# Nanobody design against a bacterial recombinase domain-containing protein

The target was a bacterial recombinase domain-containing protein, possibly just one domain of it. Its site brought together the N-terminal loop, nearby strands and a helical stretch, mixing hydrophobic and charged side chains.

Target sequence: MKLPYGYVLAGEEIIVHEGKADVVRSIFEYYLVGASLGKIVDMLFAKSIPSPTGNPKWTRAAVDKLLTNKKYIPIVGMKVYLDTQFEKGHRCNVDYDKAGHPRKSTRYQSSSIEME

Starting nanobody: EVQLVESGGGQVETGGSLRLSCQASGSIRSILFMAWFRQRPGKEREFVATIDSGNGGTTYGSSVKGRFTISRDNAKSTVYLQMNSLKPEDTAVYYCYALTLDGESWGQGTQVTVSS

All structures and binding outcomes here were predicted, and none was measured. Numbering is sequential along each chain, with no antibody scheme. Every change was made in the binder and compared with the parent sequence, the best design at that point.

## CDR1 and CDR3 at the target's N-terminal patch

In round 1, the Ser30→Trp variant gained predicted affinity. The CDR1 serine had only grazed the target's Ile14, whereas tryptophan lay against both Met1 and Ile14 in a shifted pose. Its broad ring probably covered more hydrophobic surface. Trp30 joined the parent sequence.

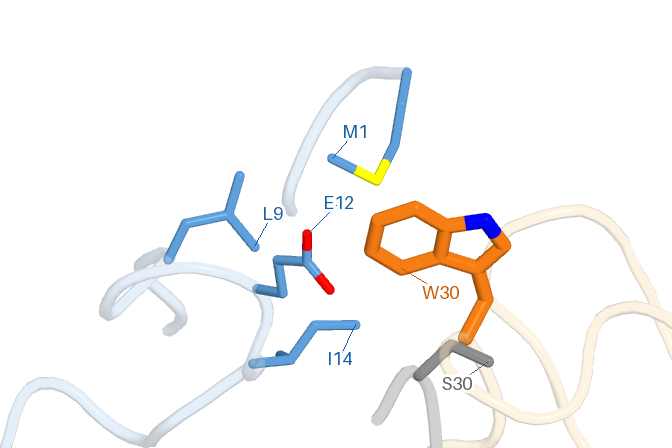
Ser30→Trp near the target's Met1, Leu9, Glu12 and Ile14, with the old side chain gray, the new one orange and target residues blue. Only one of the repeated predictions is pictured each time, with dashes for its possible hydrogen bonds; the text counts only contacts that most of the models share.

Round 2 tested Leu101→Met in CDR3, and the computed verdict was detrimental. Leucine had contacted the target's Met1, Leu3, Pro4 and Ile14, with a backbone hydrogen bond to Lys71. Methionine traded Leu3 for Tyr7, and new binder contacts appeared at the target's Met78 and Leu82. These contacts did not explain the loss. Leu101 stayed.

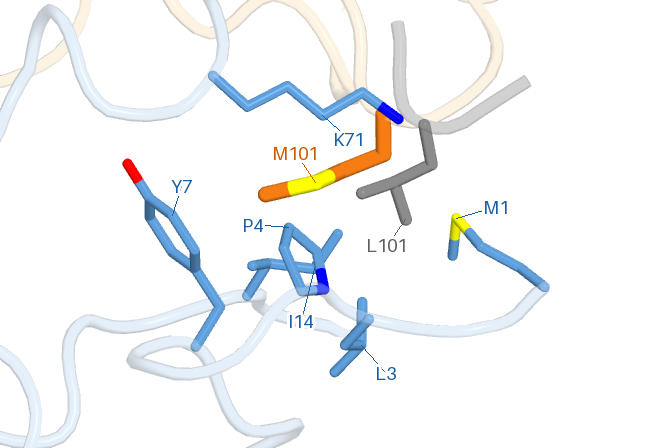
Leu101→Met among the target's Met1, Leu3, Pro4, Tyr7, Ile14 and Lys71.

The outcome of Arg29→Lys + Trp30→Tyr + Phe33→Leu in round 3 was a large predicted loss of binding. In the parent sequence, these CDR1 residues had supplied a salt bridge to the target's Glu12 and packing against Met1, Ile14, Ile73 and Pro74. The variant could not be placed reliably, and no single change could be blamed.

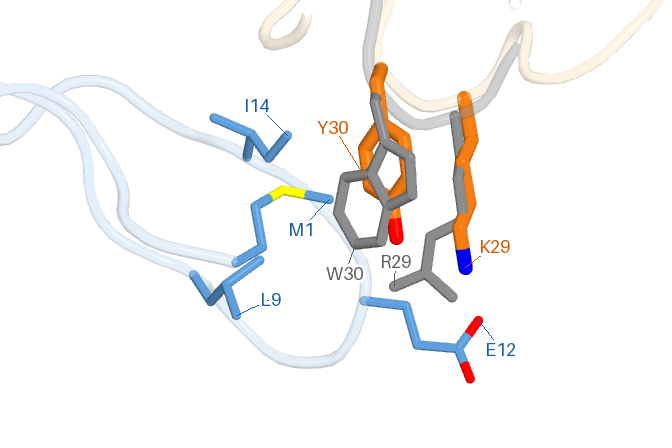
Trp30→Tyr and Arg29→Lys beside the target's Met1, Leu9, Glu12 and Ile14.

In round 4, Arg29→Ser alone was a predicted loss against the parent sequence. Its pose was uncertain, but a short, neutral serine cannot form arginine's salt bridge with the target's Glu12, which may explain the result. Arg29 was kept.

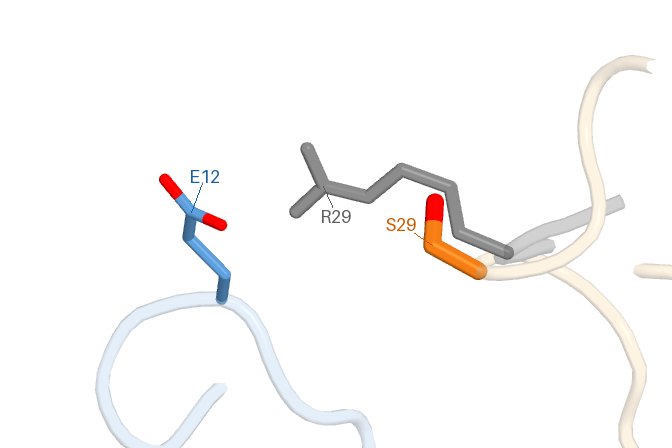
Arg29→Ser opposite the target's Glu12.

## CDR2 and the neighboring CDR1 contacts

The Gly57→Ala + Thr59→Val variant of round 5 lost much predicted affinity and was dropped. In CDR2, Gly57 had lacked a steady contact, while Thr59 had rested on the target's Met115. With no trustworthy model of the variant complex, the cause remained unclear.

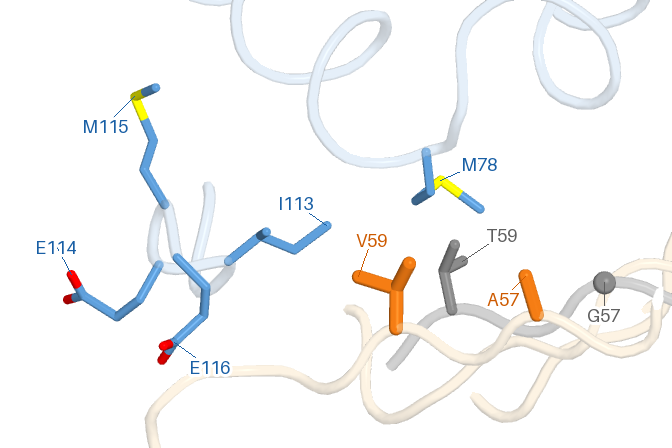
Thr59→Val and Gly57→Ala near the target's Met78 and Ile113 through Glu116.

Gly57→Lys, in round 6, was computed to be beneficial. Like glycine, lysine made no lasting target contact, although the binder's Trp30 now also reached the target's Leu9. An indirect effect on loop shape or charge was possible, but the contacts gave no clear explanation. Lys57 was carried forward.

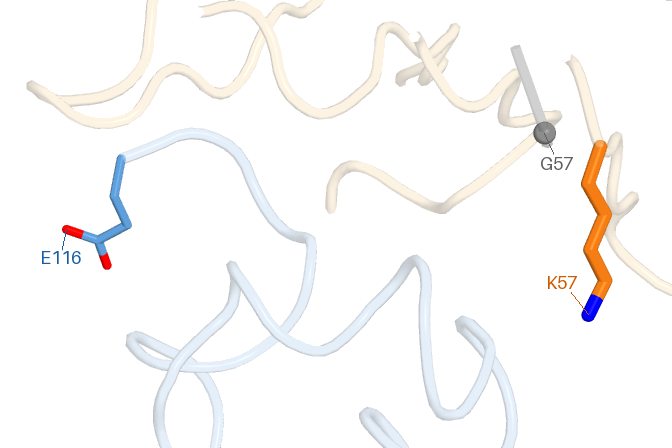
Gly57→Lys with the target's Glu116.

Round 7, Leu32→Phe + Asp52→Asn, brought a predicted gain in binding. In CDR1, phenylalanine kept leucine's contacts with the target's Tyr7, Ile14 and Lys71 and added Pro4. In CDR2, asparagine still touched the target's Pro74 and now hydrogen-bonded to its backbone, plausibly because an amide can donate to a carbonyl where a carboxylate cannot. The pose shifted, and the binder's Leu101 lost Pro4 and Ile14. Both changes were kept, their separate contributions unknown.

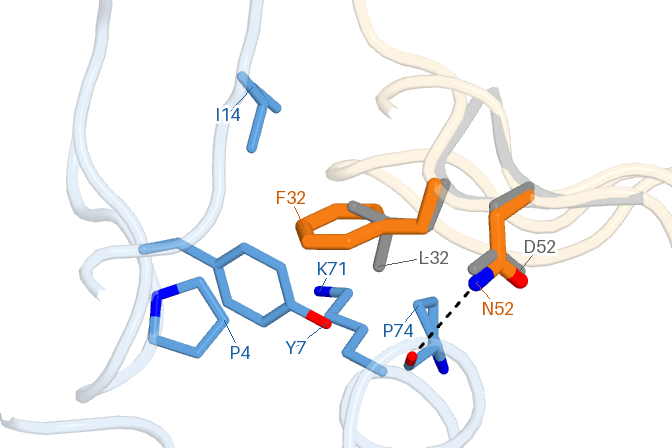
Leu32→Phe and Asp52→Asn with the target's Pro4, Tyr7, Ile14, Lys71 and Pro74.

## CDR3 and CDR1 around the target's Lys70 and Lys71

Compared with the parent sequence, Thr100→Ala in round 8 was a predicted wash. Either CDR3 side chain only brushed the target's Lys71, suggesting that this position contributed little. The binder's Trp30 picked up the target's Glu13 without evident benefit, and Thr100 stayed.

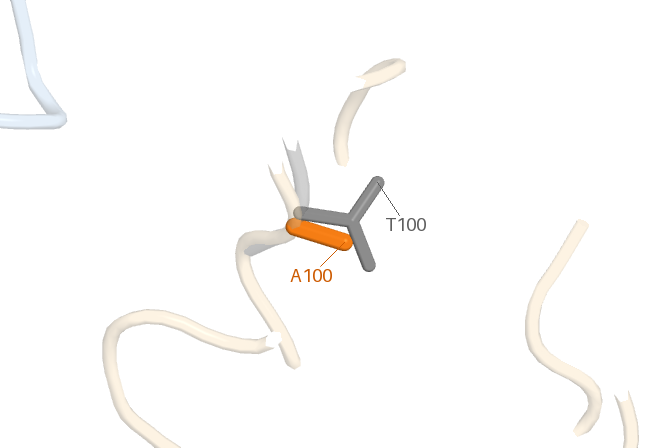
Thr100→Ala, with no target residue close enough to be drawn.

In round 9, the Arg29→Lys + Phe32→Tyr + Phe33→Trp variant lost substantial predicted affinity. Arg29 had by then only skimmed the target's Glu12, but the two phenylalanines had covered much of the site. Larger, more polar rings might have fitted poorly, though no dependable pose emerged to confirm this.

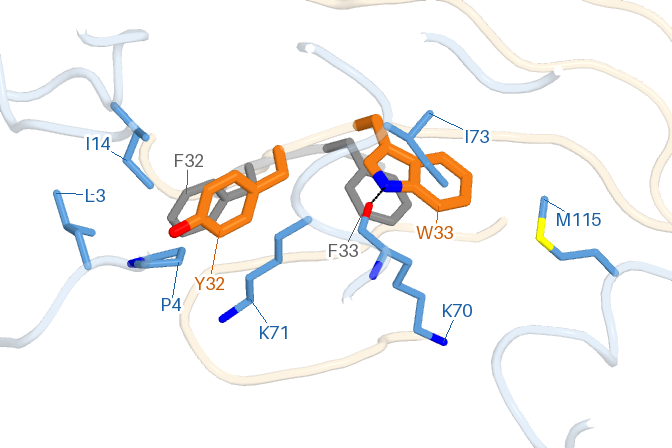
Phe32→Tyr and Phe33→Trp near the target's Leu3, Pro4, Ile14, Lys70, Lys71 and Ile73.

Round 10 tested Leu101→Met again, and the computed effect was inconsequential. Methionine retained leucine's contacts with the target's Met1 and Leu3 and the backbone bond to Lys71, adding Lys2 and Ile14. It was not adopted, but the contrast with round 2 suggested that its effect depended on the surrounding residues.

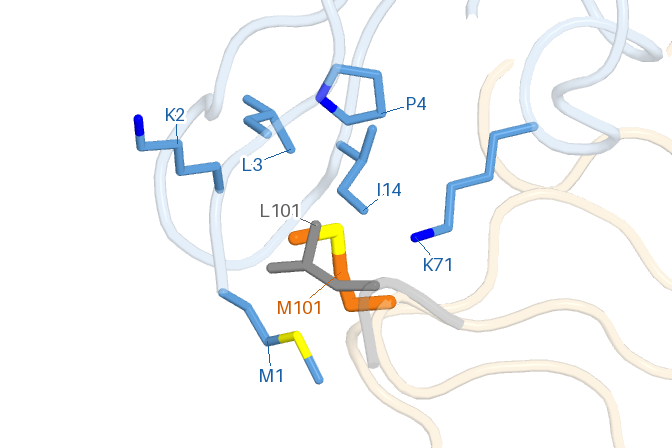
Leu101→Met among the target's Met1 through Pro4, Ile14 and Lys71.

The outcome of Phe32→Asp + Tyr97→Arg + Leu101→Phe in round 11 was a steep predicted loss, with no credible pose. Aspartate replaced a ring in largely hydrophobic surroundings, arginine put positive charge where CDR3's Tyr97 had grazed the target's Lys70, and phenylalanine added bulk where leucine had met Met1 and Leu3. Any of these could have hurt.

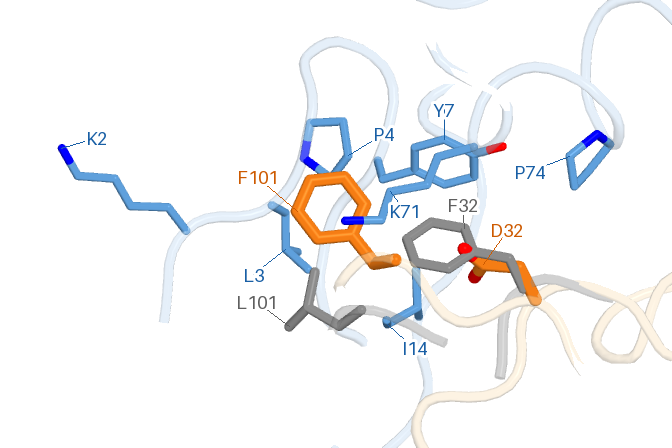
Leu101→Phe and Phe32→Asp, laid onto the parent sequence's pose, near the target's Leu3, Pro4, Tyr7, Ile14 and Lys71.

In round 12, Trp30→Ser + Leu99→Val + Leu101→Met was a predicted gain over the parent sequence. Serine gave up the target's Met1 and scarcely reached Ile14. In CDR3, valine kept leucine's packing against Lys70 and Lys71, while methionine kept Met1 and Leu3, added Ile14 and lost the backbone bond to Lys71. The pose shifted, so the smaller residues may have let the loops settle differently. All three changes were carried forward, with none individually credited.

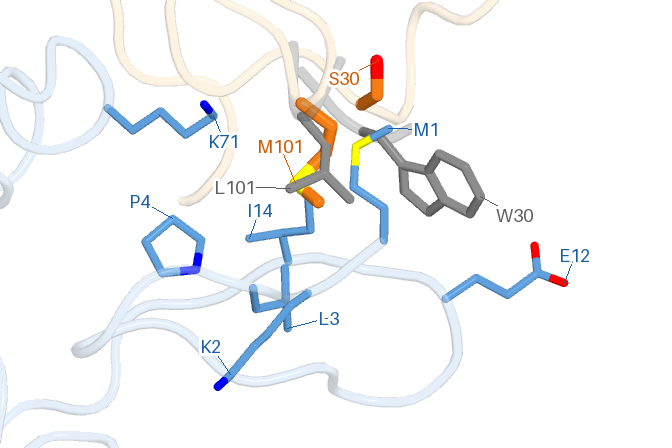
Leu101→Met and Trp30→Ser with the target's Met1 through Pro4, Glu12, Ile14 and Lys71.

The Gly54→Arg + Val99→Thr + Asp102→Tyr variant of round 13 lost heavily in predicted affinity and could not be positioned with confidence. CDR2's Gly54 had lightly touched the target's Glu13, and CDR3's Asp102 had made no stable contact. Added bulk at either, or a hydroxyl where Val99 had met the target's lysine side chains, might have been responsible.

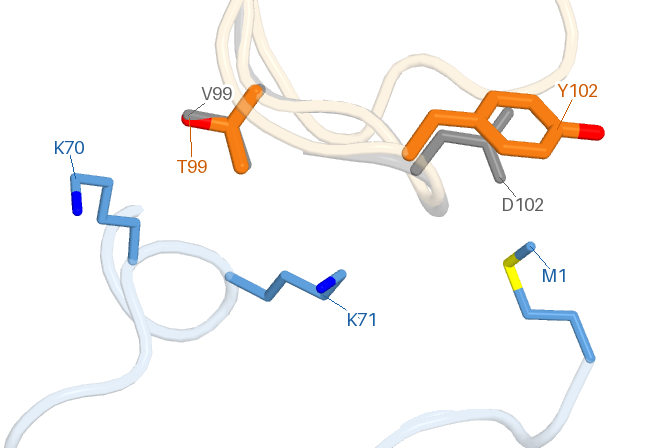
Val99→Thr and Asp102→Tyr, laid onto the parent sequence's pose, near the target's Met1, Lys70 and Lys71.

## The rim and the aromatic center

Ser30→Tyr + Tyr97→Asp, in round 14, made no real difference to computed binding and was not kept. In a shifted pose, Tyr30 spread over the target's Met1, Leu9, Glu12 and Ile14, well beyond serine's reach, while position 97 lost its faint contact with Lys70. The effects may have cancelled, or both may have been small.

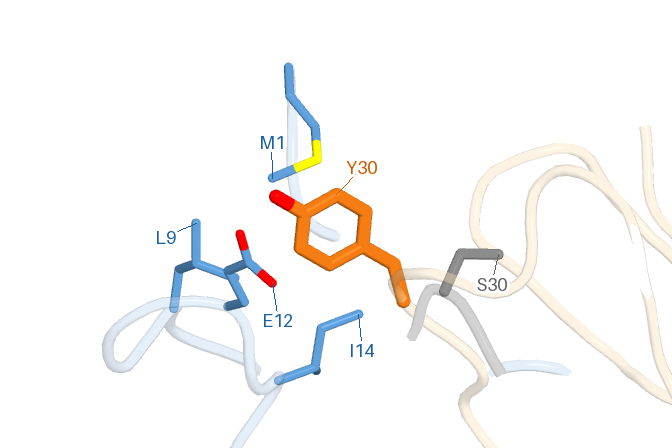
Ser30→Tyr beside the target's Met1, Leu9, Glu12 and Ile14.

Round 15, Phe33→Trp + Asn52→Ile + Glu104→Asp, produced a large predicted loss of binding. The pose moved, and tryptophan kept the target's Ile73 and Pro74 while adding Met78 and a hydrogen bond to the Lys70 backbone. CDR3's Asp104 formed a salt bridge with Lys70, which glutamate had simply leaned on. Isoleucine still touched Pro74 but lost the hydrogen bond, a possible cost that the new contacts did not offset.

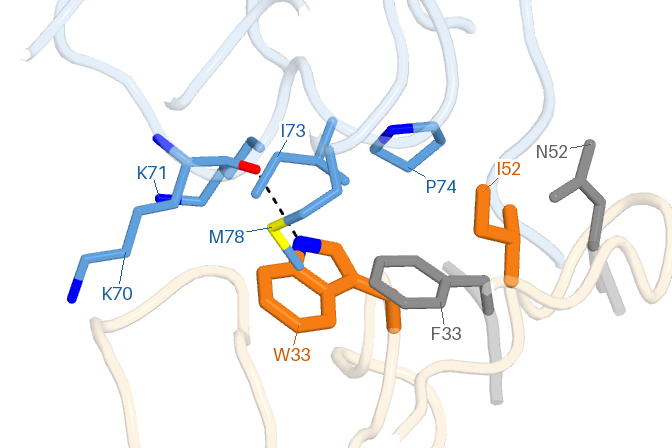
Phe33→Trp and Asn52→Ile with the target's Lys70, Lys71, Ile73, Pro74 and Met78.

Against the parent sequence, Phe32→Leu + Tyr97→Glu + Met101→Leu in round 16 was a large predicted loss. Glu97 turned a marginal contact with the target's Lys70 into a salt bridge, and Leu101 regained Pro4 and the backbone bond to Lys71. However, Leu32 lost Pro4 and Tyr7, and the binder's framework Lys76 lost its salt bridge to the target's Glu13. Those losses may have outweighed the gains.

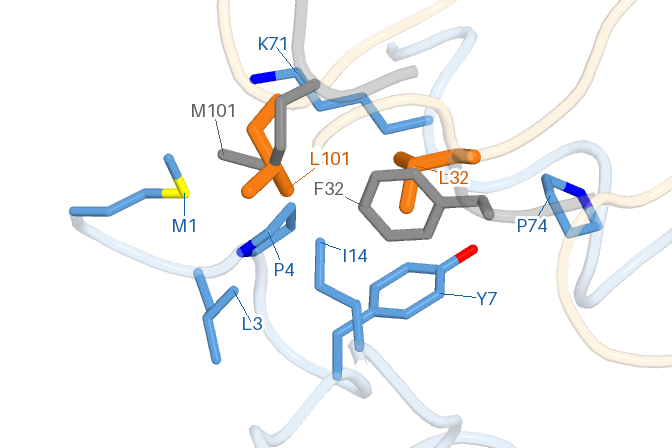
Met101→Leu and Phe32→Leu among the target's Met1, Leu3, Pro4, Tyr7, Ile14, Lys71 and Pro74.

## The whole interface

The best design came from round 12 and carried Leu32→Phe + Asp52→Asn + Gly57→Lys + Leu99→Val + Leu101→Met. It was predicted to bind far better than the start, with a confidently modelled interface.

Final nanobody: EVQLVESGGGQVETGGSLRLSCQASGSIRSIFFMAWFRQRPGKEREFVATINSGNGKTTYGSSVKGRFTISRDNAKSTVYLQMNSLKPEDTAVYYCYAVTMDGESWGQGTQVTVSS

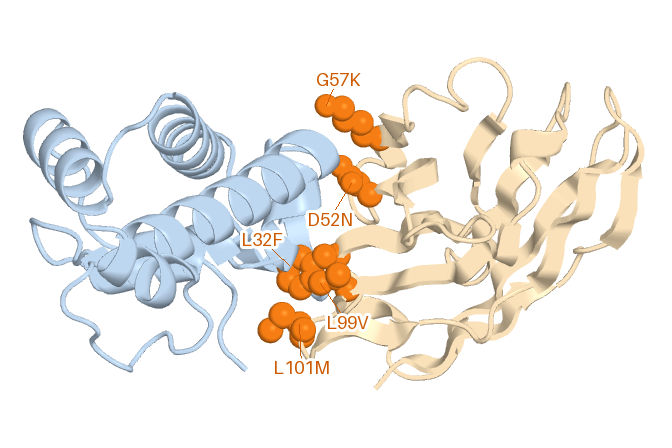
The final complex, with the target pale blue, the binder pale orange and side chains that differ from the start as orange spheres.

The predictions favored a mostly hydrophobic binder face. Phe32 covered the target's Pro4, Tyr7, Ile14 and Lys71, Phe33 covered Ile73 and Pro74, and framework Phe37 and Phe47 met Met78. Aliphatic residues suited CDR3, with Val99 against the target's Lys70 and Lys71 and Met101 against Met1, Leu3 and Ile14. The favored polar residues were an amide at 52 for the target's Pro74 backbone and lysine at 57, for unclear reasons. The binder's Lys76 paired with the target's Glu13, and its Glu104 rested on Lys70.

The predictions argued against replacing Arg29 or either CDR1 phenylalanine, or making position 99 polar, although most of that evidence came from combined changes. A large ring at 30 helped early but was dispensable later, and new salt bridges to the target's Lys70 did not rescue the variants that made them.